# Designing a minibinder against a Rhizobium leguminosarum protein

The target is a protein sequence from Rhizobium leguminosarum bv. viciae strain 3841.

Target sequence: MITTLRLQASAILLGGLFAGSVLQADALAQEGPGQGYAKIASGAYSVVAEVRAKPGKEAELRAVTLPLIDLVRSDPANLVYFLQENRETPGHFIFYEIFANEADFEAHNAMPYVKEWFAKLPELADGGVKVMRMQILAPAGD

Starting binder: MSEEEKKLKRMAFLLVQFGAFIKMLKEAKDKGESAERLKELYEDYKEFFEKYAERIGDPDIKEFVEELVELMKEELEEFLQ

Backbone model:
Amino acid sequence: MITTLRLQASAILLGGLFAGSVLQADALAQEGPGQGYAKIASGAYSVVAEVRAKPGKEAELRAVTLPLIDLVRSDPANLVYFLQENRETPGHFIFYEIFANEADFEAHNAMPYVKEWFAKLPELADGGVKVMRMQILAPAGD
Amino acid sequence: MSEEEKKLKRMAFLLVQFGAFIKMLKEAKDKGESAERLKELYEDYKEFFEKYAERIGDPDIKEFVEELVELMKEELEEFLQ
Repeated sequence: MITTLRLQASAILLGGLFAGSVLQADALAQEGPGQGYAKIASGAYSVVAEVRAKPGKEAELRAVTLPLIDLVRSDPANLVYFLQENRETPGHFIFYEIFANEADFEAHNAMPYVKEWFAKLPELADGGVKVMRMQILAPAGD
Repeated sequence: MSEEEKKLKRMAFLLVQFGAFIKMLKEAKDKGESAERLKELYEDYKEFFEKYAERIGDPDIKEFVEELVELMKEELEEFLQ
């Protein structure tokens, strides 16, 4: 039983990792201009998060933060995840995040790899993470 | 999207998280972190997997999670040696 699952898990891991990333990108790319906005605005849960590296820790904070991109985007409930660095201020990062709903965002925020990233911040960042919970506005009928 | 396609995407996500667990165990062991710390990583991922399966409610996902948790326990035990 365990040996069978290990073989299946290995095969699924390889296929699933490639398929998951491609499918998420293709779904968003297949929507025409403006149509993605209407689908996302109806019920999606948006977050803007901000973190600022301590002086001299910019490269290290960037290095430990970049792996989050693929980990978060592997979640089918994540619709958008942009890790952005301020063009004028190295080490100043903004996360632009959209999840299918609030419960899916809260589940994401409780992930062990996210908690491990938070645990690194006292040494790398000033003031922790500032989180703004945003509502995407939908002007037409919904 | 078909129910089978949704199930596949969920399994792929869980496999990515299983891979993240293994990577974190290896990094923690390489840094010389305590056995208690390695056990905490396992318990955190086990709790996530079990809550995820409960929230989804799909029996195939629940079965998959149960097997992943057993594999994580075996990996933990190997790292503690």

All structures and effects described here come from calculation, and none has been measured experimentally.

## Mutant 1

What does p.Lys6Arg, in helix 1 of the binder, do to the starting design?

Prediction: The modelled interaction is essentially unchanged. Neither lysine nor arginine holds a steady contact with the target, and the positive charge is conserved. Elsewhere, binder Met24 loses its packing against target Pro112 at no evident cost. The starting sequence remains the working design.

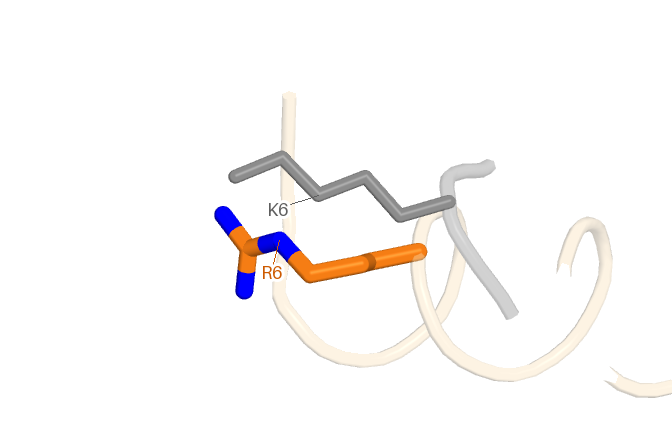
Close-up of p.Lys6Arg, with the old side chain in gray and the new in orange; target residues, blue in these views, are too distant to appear here. Here and below, any dashes link polar atoms that lie close in one sampled model; the discussion ignores those that don't recur across predictions.

## Mutant 2

How does the binder fare with p.Glu67Phe in helix 3?

Prediction: The calculation shows no clear preference. Glutamate has no lasting partner, whereas phenylalanine packs against target Leu5 and Ala9. An added hydrophobic contact does not necessarily bring a gain, and the substitution is not kept.

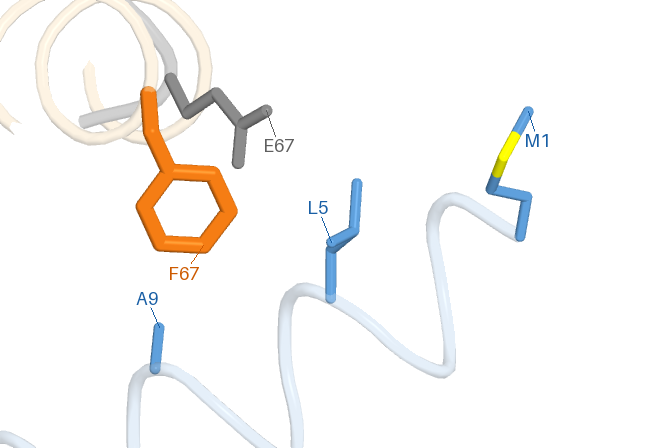
The p.Glu67Phe site with target Met1, Leu5 and Ala9.

## Mutant 3

What follows from p.Asp44Ser in the binder's second helix?

Prediction: Binding is expected to stay about the same. Aspartate packs on target Pro112 and forms a salt bridge with target Lys115; serine keeps only the packing. Pro112 also gains binder Phe48 as a partner and loses binder Met24. The salt bridge appears dispensable, but Asp44 stays in the working design.

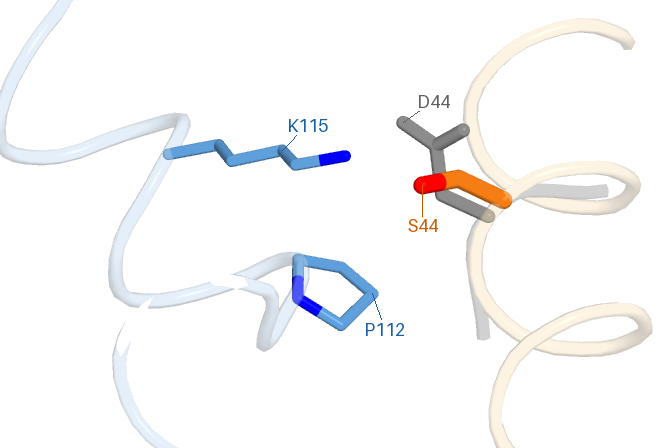
The p.Asp44Ser substitution beside target Pro112 and Lys115.

## Mutant 4

What is the effect of p.Phe48Leu, also in helix 2?

Prediction: This substitution is predicted to impair binding. Phenylalanine rests against target Met111, while the leucine mutant cannot be placed on the target with confidence. Leucine is also hydrophobic, so the loss may reflect the reach and flat surface of the ring. Phe48 is retained.

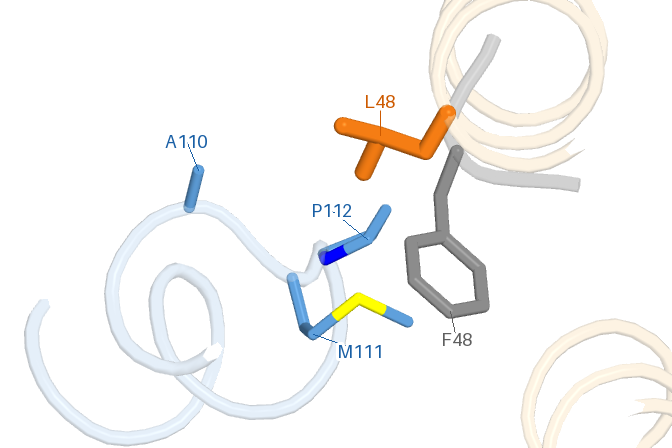
Close-up of p.Phe48Leu with target Ala110, Met111 and Pro112.

## Mutant 5

How does p.Arg37Lys, in helix 2, compare with the working design?

Prediction: The two come out about level in the calculation. Arginine forms a salt bridge with target Glu116, whereas lysine finds no steady partner. The binder shifts, and its Met24 leaves target Pro112. Keeping a positive charge near Glu116 may be enough here. The working design is unchanged.

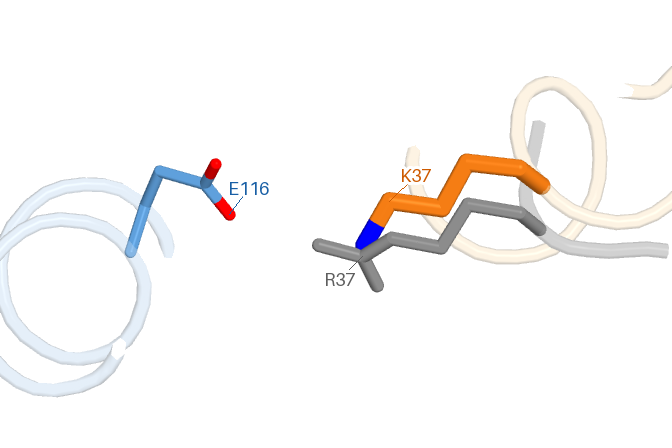
The p.Arg37Lys site and target Glu116.

## Mutant 6

What happens with p.Tyr45Met in helix 2?

Prediction: The modelled interaction gets much stronger. Both side chains pack on target Pro112, but the surrounding contacts change. Binder Gln17 leaves target Met111 and Tyr113 and hydrogen-bonds to the backbone of target Leu71. Binder Ala20 now packs on that same leucine, and binder Phe48 reaches target Ala110.

A plausible reading is that tyrosine's hydroxyl fits poorly beside the nonpolar proline ring, and that a side chain without it lets the helices settle better. This mutant becomes the working design.

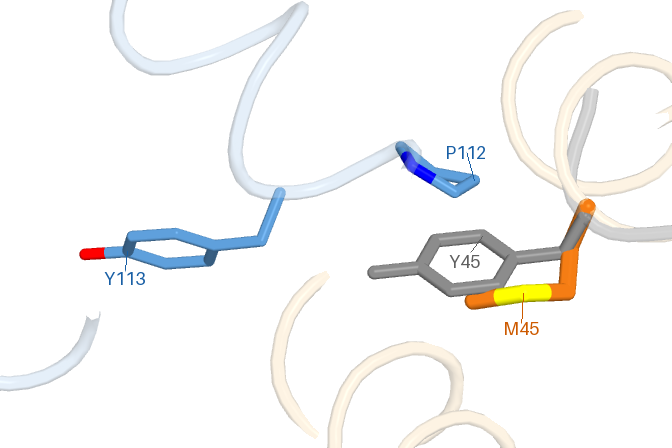
The p.Tyr45Met substitution next to target Pro112 and Tyr113.

## Mutant 7

With Met45 in place, what does p.Phe13Thr in helix 1 do?

Prediction: It is strongly disfavored by the calculation. Phenylalanine lies across target Ser74, Asp75, Pro76 and Met111, and with threonine no reliable binding arrangement emerges. The ring probably anchors helix 1 by spanning two segments of the target, which a small polar side chain cannot do. Phe13 stays.

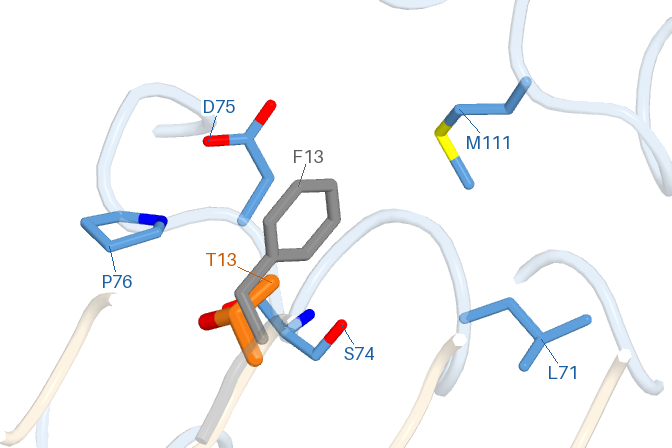
The p.Phe13Thr mutant laid onto the earlier pose, with target Leu71, Ser74, Asp75, Pro76 and Met111.

## Mutant 8

How does the design respond to p.Arg55Lys in helix 2?

Prediction: The modelled interaction becomes far weaker. Arginine and lysine both form a salt bridge with target Asp104, so the contacts alone do not explain the drop. Arginine's longer reach and broad guanidinium group may give a better pairing geometry. The working design keeps Arg55.

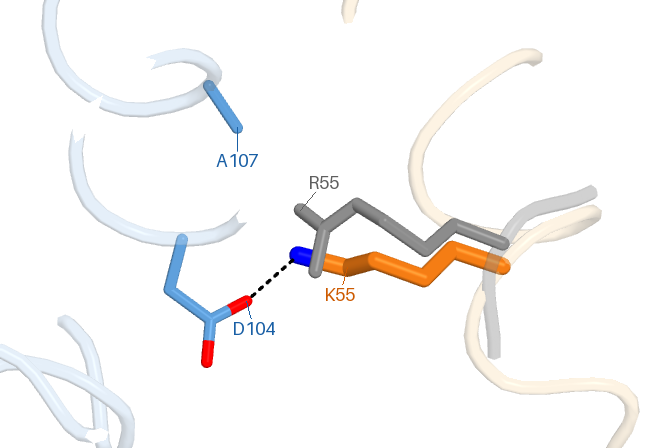
Close-up of p.Arg55Lys with target Asp104 and Ala107.

## Mutant 9

What comes of p.Phe48Tyr in helix 2?

Prediction: The calculated effect is neutral. Tyrosine packs on target Ala110, Met111 and Pro112, just as phenylalanine does in the working design. Taken with the leucine mutant, this suggests that the aromatic ring matters and that a hydroxyl is tolerated. Phe48 is carried forward.

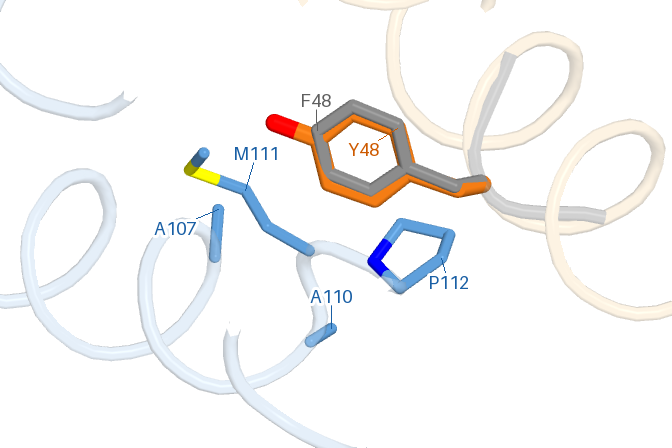
The p.Phe48Tyr site with target Ala107, Ala110, Met111 and Pro112.

## Mutant 10

What does p.Ala12Lys in helix 1 do to the modelled complex?

Prediction: The substitution is predicted to improve binding. Alanine only grazes target Gly16, and lysine makes no steady contact in this mutant, although the binder shifts on the target. No direct contact accounts for the gain, which may come from the repositioning. Lys12 joins Met45 in the working design.

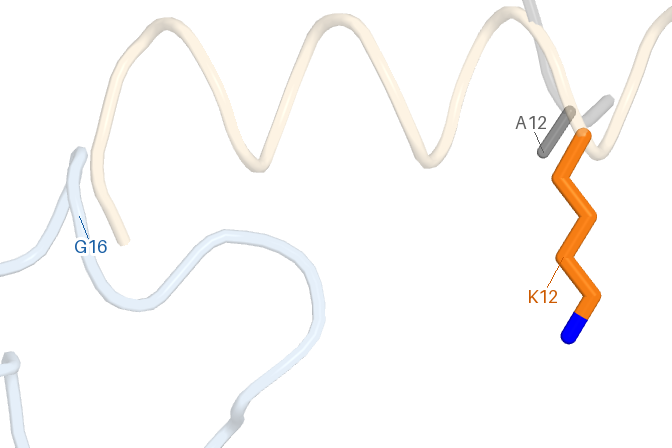
The p.Ala12Lys substitution near target Gly16.

## Mutant 11

How does p.Met24Glu, in helix 1, fare?

Prediction: The calculation disfavors it heavily. Methionine packs against target Pro112, Tyr113 and Glu116, whereas the glutamate mutant has no dependable placement. A carboxylate here would probably be partly buried and repelled by Glu116, besides giving up hydrophobic packing. Met24 is retained.

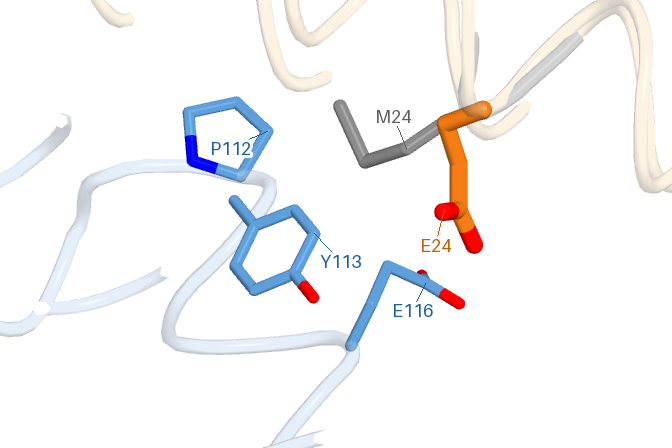
The p.Met24Glu mutant laid onto the earlier pose, with target Pro112, Tyr113 and Glu116.

## Mutant 12

What is the result of p.Gln17Tyr in helix 1?

Prediction: Binding is predicted to be severely impaired. Glutamine's hydrogen bond to the backbone of target Leu71 gives way to tyrosine packing on target Leu71 and Met111. The binder moves, bringing its Ala20 onto target Tyr113 and its Met45 onto target Met111, and easing a like-charge approach between its Asp44 and target Glu116.

These apparent gains do not compensate, perhaps because the bulky ring forces a poorer overall fit. The working design keeps Gln17.

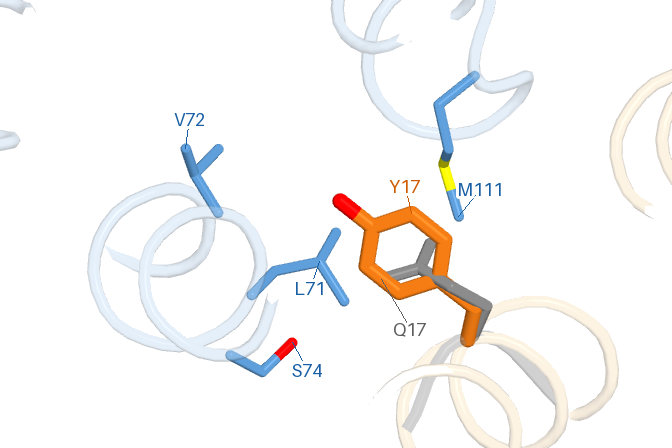
Close-up of p.Gln17Tyr, with the old binder laid onto the new pose beside target Leu71, Val72, Ser74 and Met111.

## Mutant 13

What does p.Glu5Gln, near the start of helix 1, do?

Prediction: The modelled interaction is about as strong as before. Neither side chain engages the target steadily, and although the binder shifts, removing this negative charge makes little difference. The substitution is not adopted.

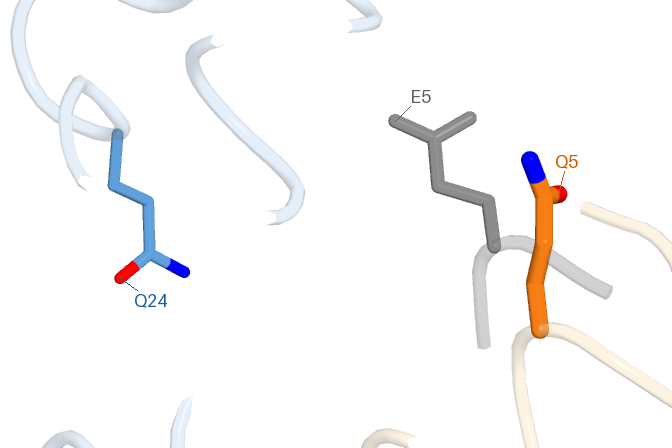
The p.Glu5Gln site and target Gln24.

## Mutant 14

How does p.Met45Phe in helix 2 compare with the working design?

Prediction: It is favored by the calculation. Phenylalanine packs on target Pro112, as methionine does. The binder shifts, and its Ala20, Met24 and Leu41 lose their packing on target Leu71, Pro112 and Glu116, respectively, so the gain does not come from additional contacts.

Aromatic rings often stack well on proline, and phenylalanine supplies one without tyrosine's hydroxyl. That could explain the results for all the residues tried here, although tyrosine was assessed only before Lys12 was introduced. The working design now carries Lys12 and Phe45.

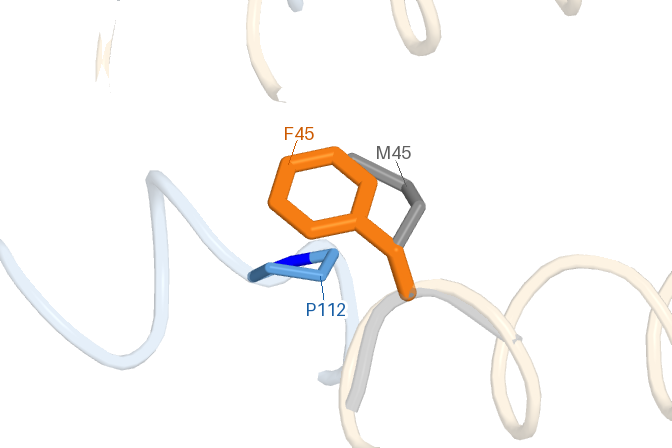
Close-up of p.Met45Phe and target Pro112, with the old binder laid onto the new pose.

## Mutant 15

What follows from p.Tyr52Val in helix 2?

Prediction: The modelled interaction gets weaker. Neither residue has a steady target contact, so the cause is unclear, though the binder does shift. Tyrosine may support neighboring interface side chains, and β-branched valine is generally less comfortable in a helix. Tyr52 stays.

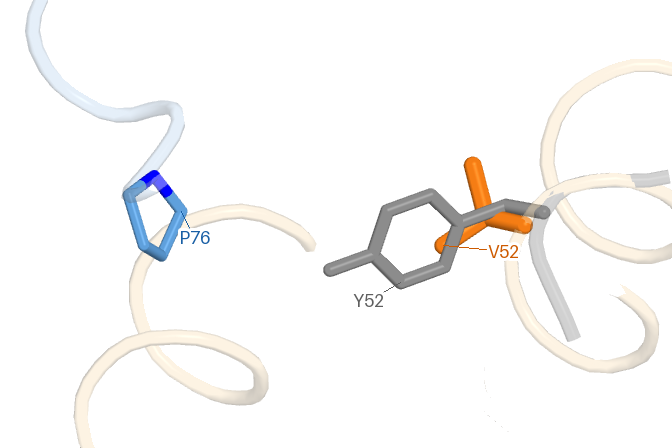
The p.Tyr52Val substitution with target Pro76.

## Mutant 16

What is the effect of p.Glu67Met in helix 3?

Prediction: No appreciable change in binding is expected. Glutamate now just brushes target Leu5, and methionine forms no lasting contact. As with phenylalanine earlier, a hydrophobic side chain at this position offers no advantage, and Glu67 remains.

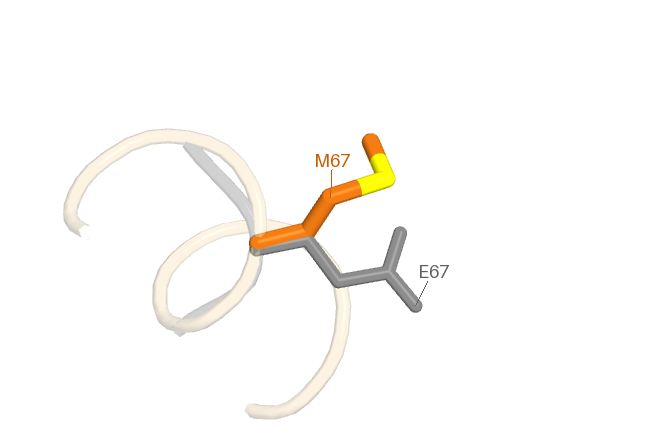
Close-up of p.Glu67Met, with the old binder laid onto the new pose and no target residue near enough to draw.

## Mutant 17

What happens with p.Arg37Met in helix 2?

Prediction: The substitution is predicted to impair binding sharply. The salt bridge to target Glu116 disappears and methionine finds no steady partner. Binder Asp44 no longer sits close to Glu116, but that relief does not make up the loss.

Lysine also lacks the bridge yet is tolerated, albeit in the starting design. The positive charge may therefore matter more than the exact pairing, perhaps by offsetting the nearby acidic residues. Arg37 is retained.

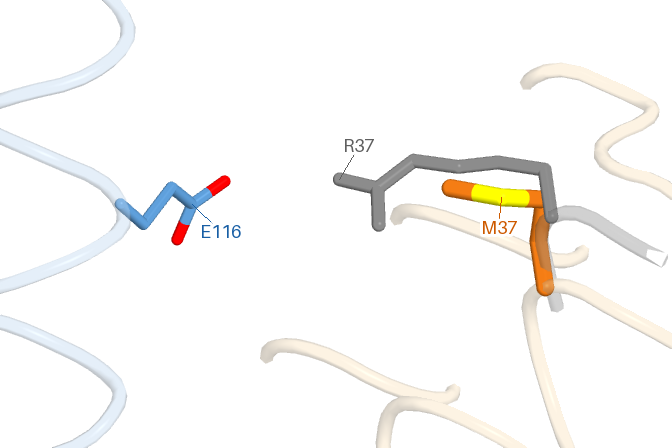
The p.Arg37Met site beside target Glu116.

## The final design

The best design overall is p.Ala12Lys + p.Tyr45Phe. The calculation favors it strongly over the starting binder and models its interface with confidence.

Final binder: MSEEEKKLKRMKFLLVQFGAFIKMLKEAKDKGESAERLKELYEDFKEFFEKYAERIGDPDIKEFVEELVELMKEELEEFLQ

In this complex, binder Lys12 packs on target Leu17 and hydrogen-bonds to target Ser21, contacts not seen when it was first introduced. Binder Gln17 no longer shows a steady contact.

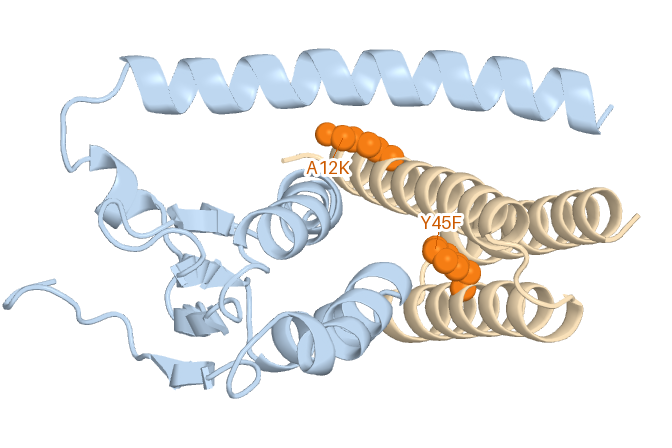
The whole final complex, with the target in pale blue, the binder in pale orange and the side chains that differ from the start as orange spheres.

## What this target wants from a binder

The predictions favor a hydrophobic center facing target Ala110 to Tyr113. It is built from an aromatic ring at binder position 48, phenylalanine at 45 against target Pro112, and methionine at 24 against target Tyr113 and Glu116. Binder Phe13 links target Met111 to the Ser74 to Pro76 stretch.

Around this center, the calculations favor a positive charge at binder position 37 for target Glu116 and arginine specifically at 55 for target Asp104. Lys12 and Tyr52 are also preferred over the alternatives tried, for less certain reasons. Binder positions 5, 6, 44 and 67 tolerate the substitutions tested without benefiting.

The predictions argue against shrinking the rings at binder positions 13, 48 and 52, placing an acid at 24, using tyrosine at 17 or 45, neutralizing 37, or treating lysine as equivalent to arginine at 55.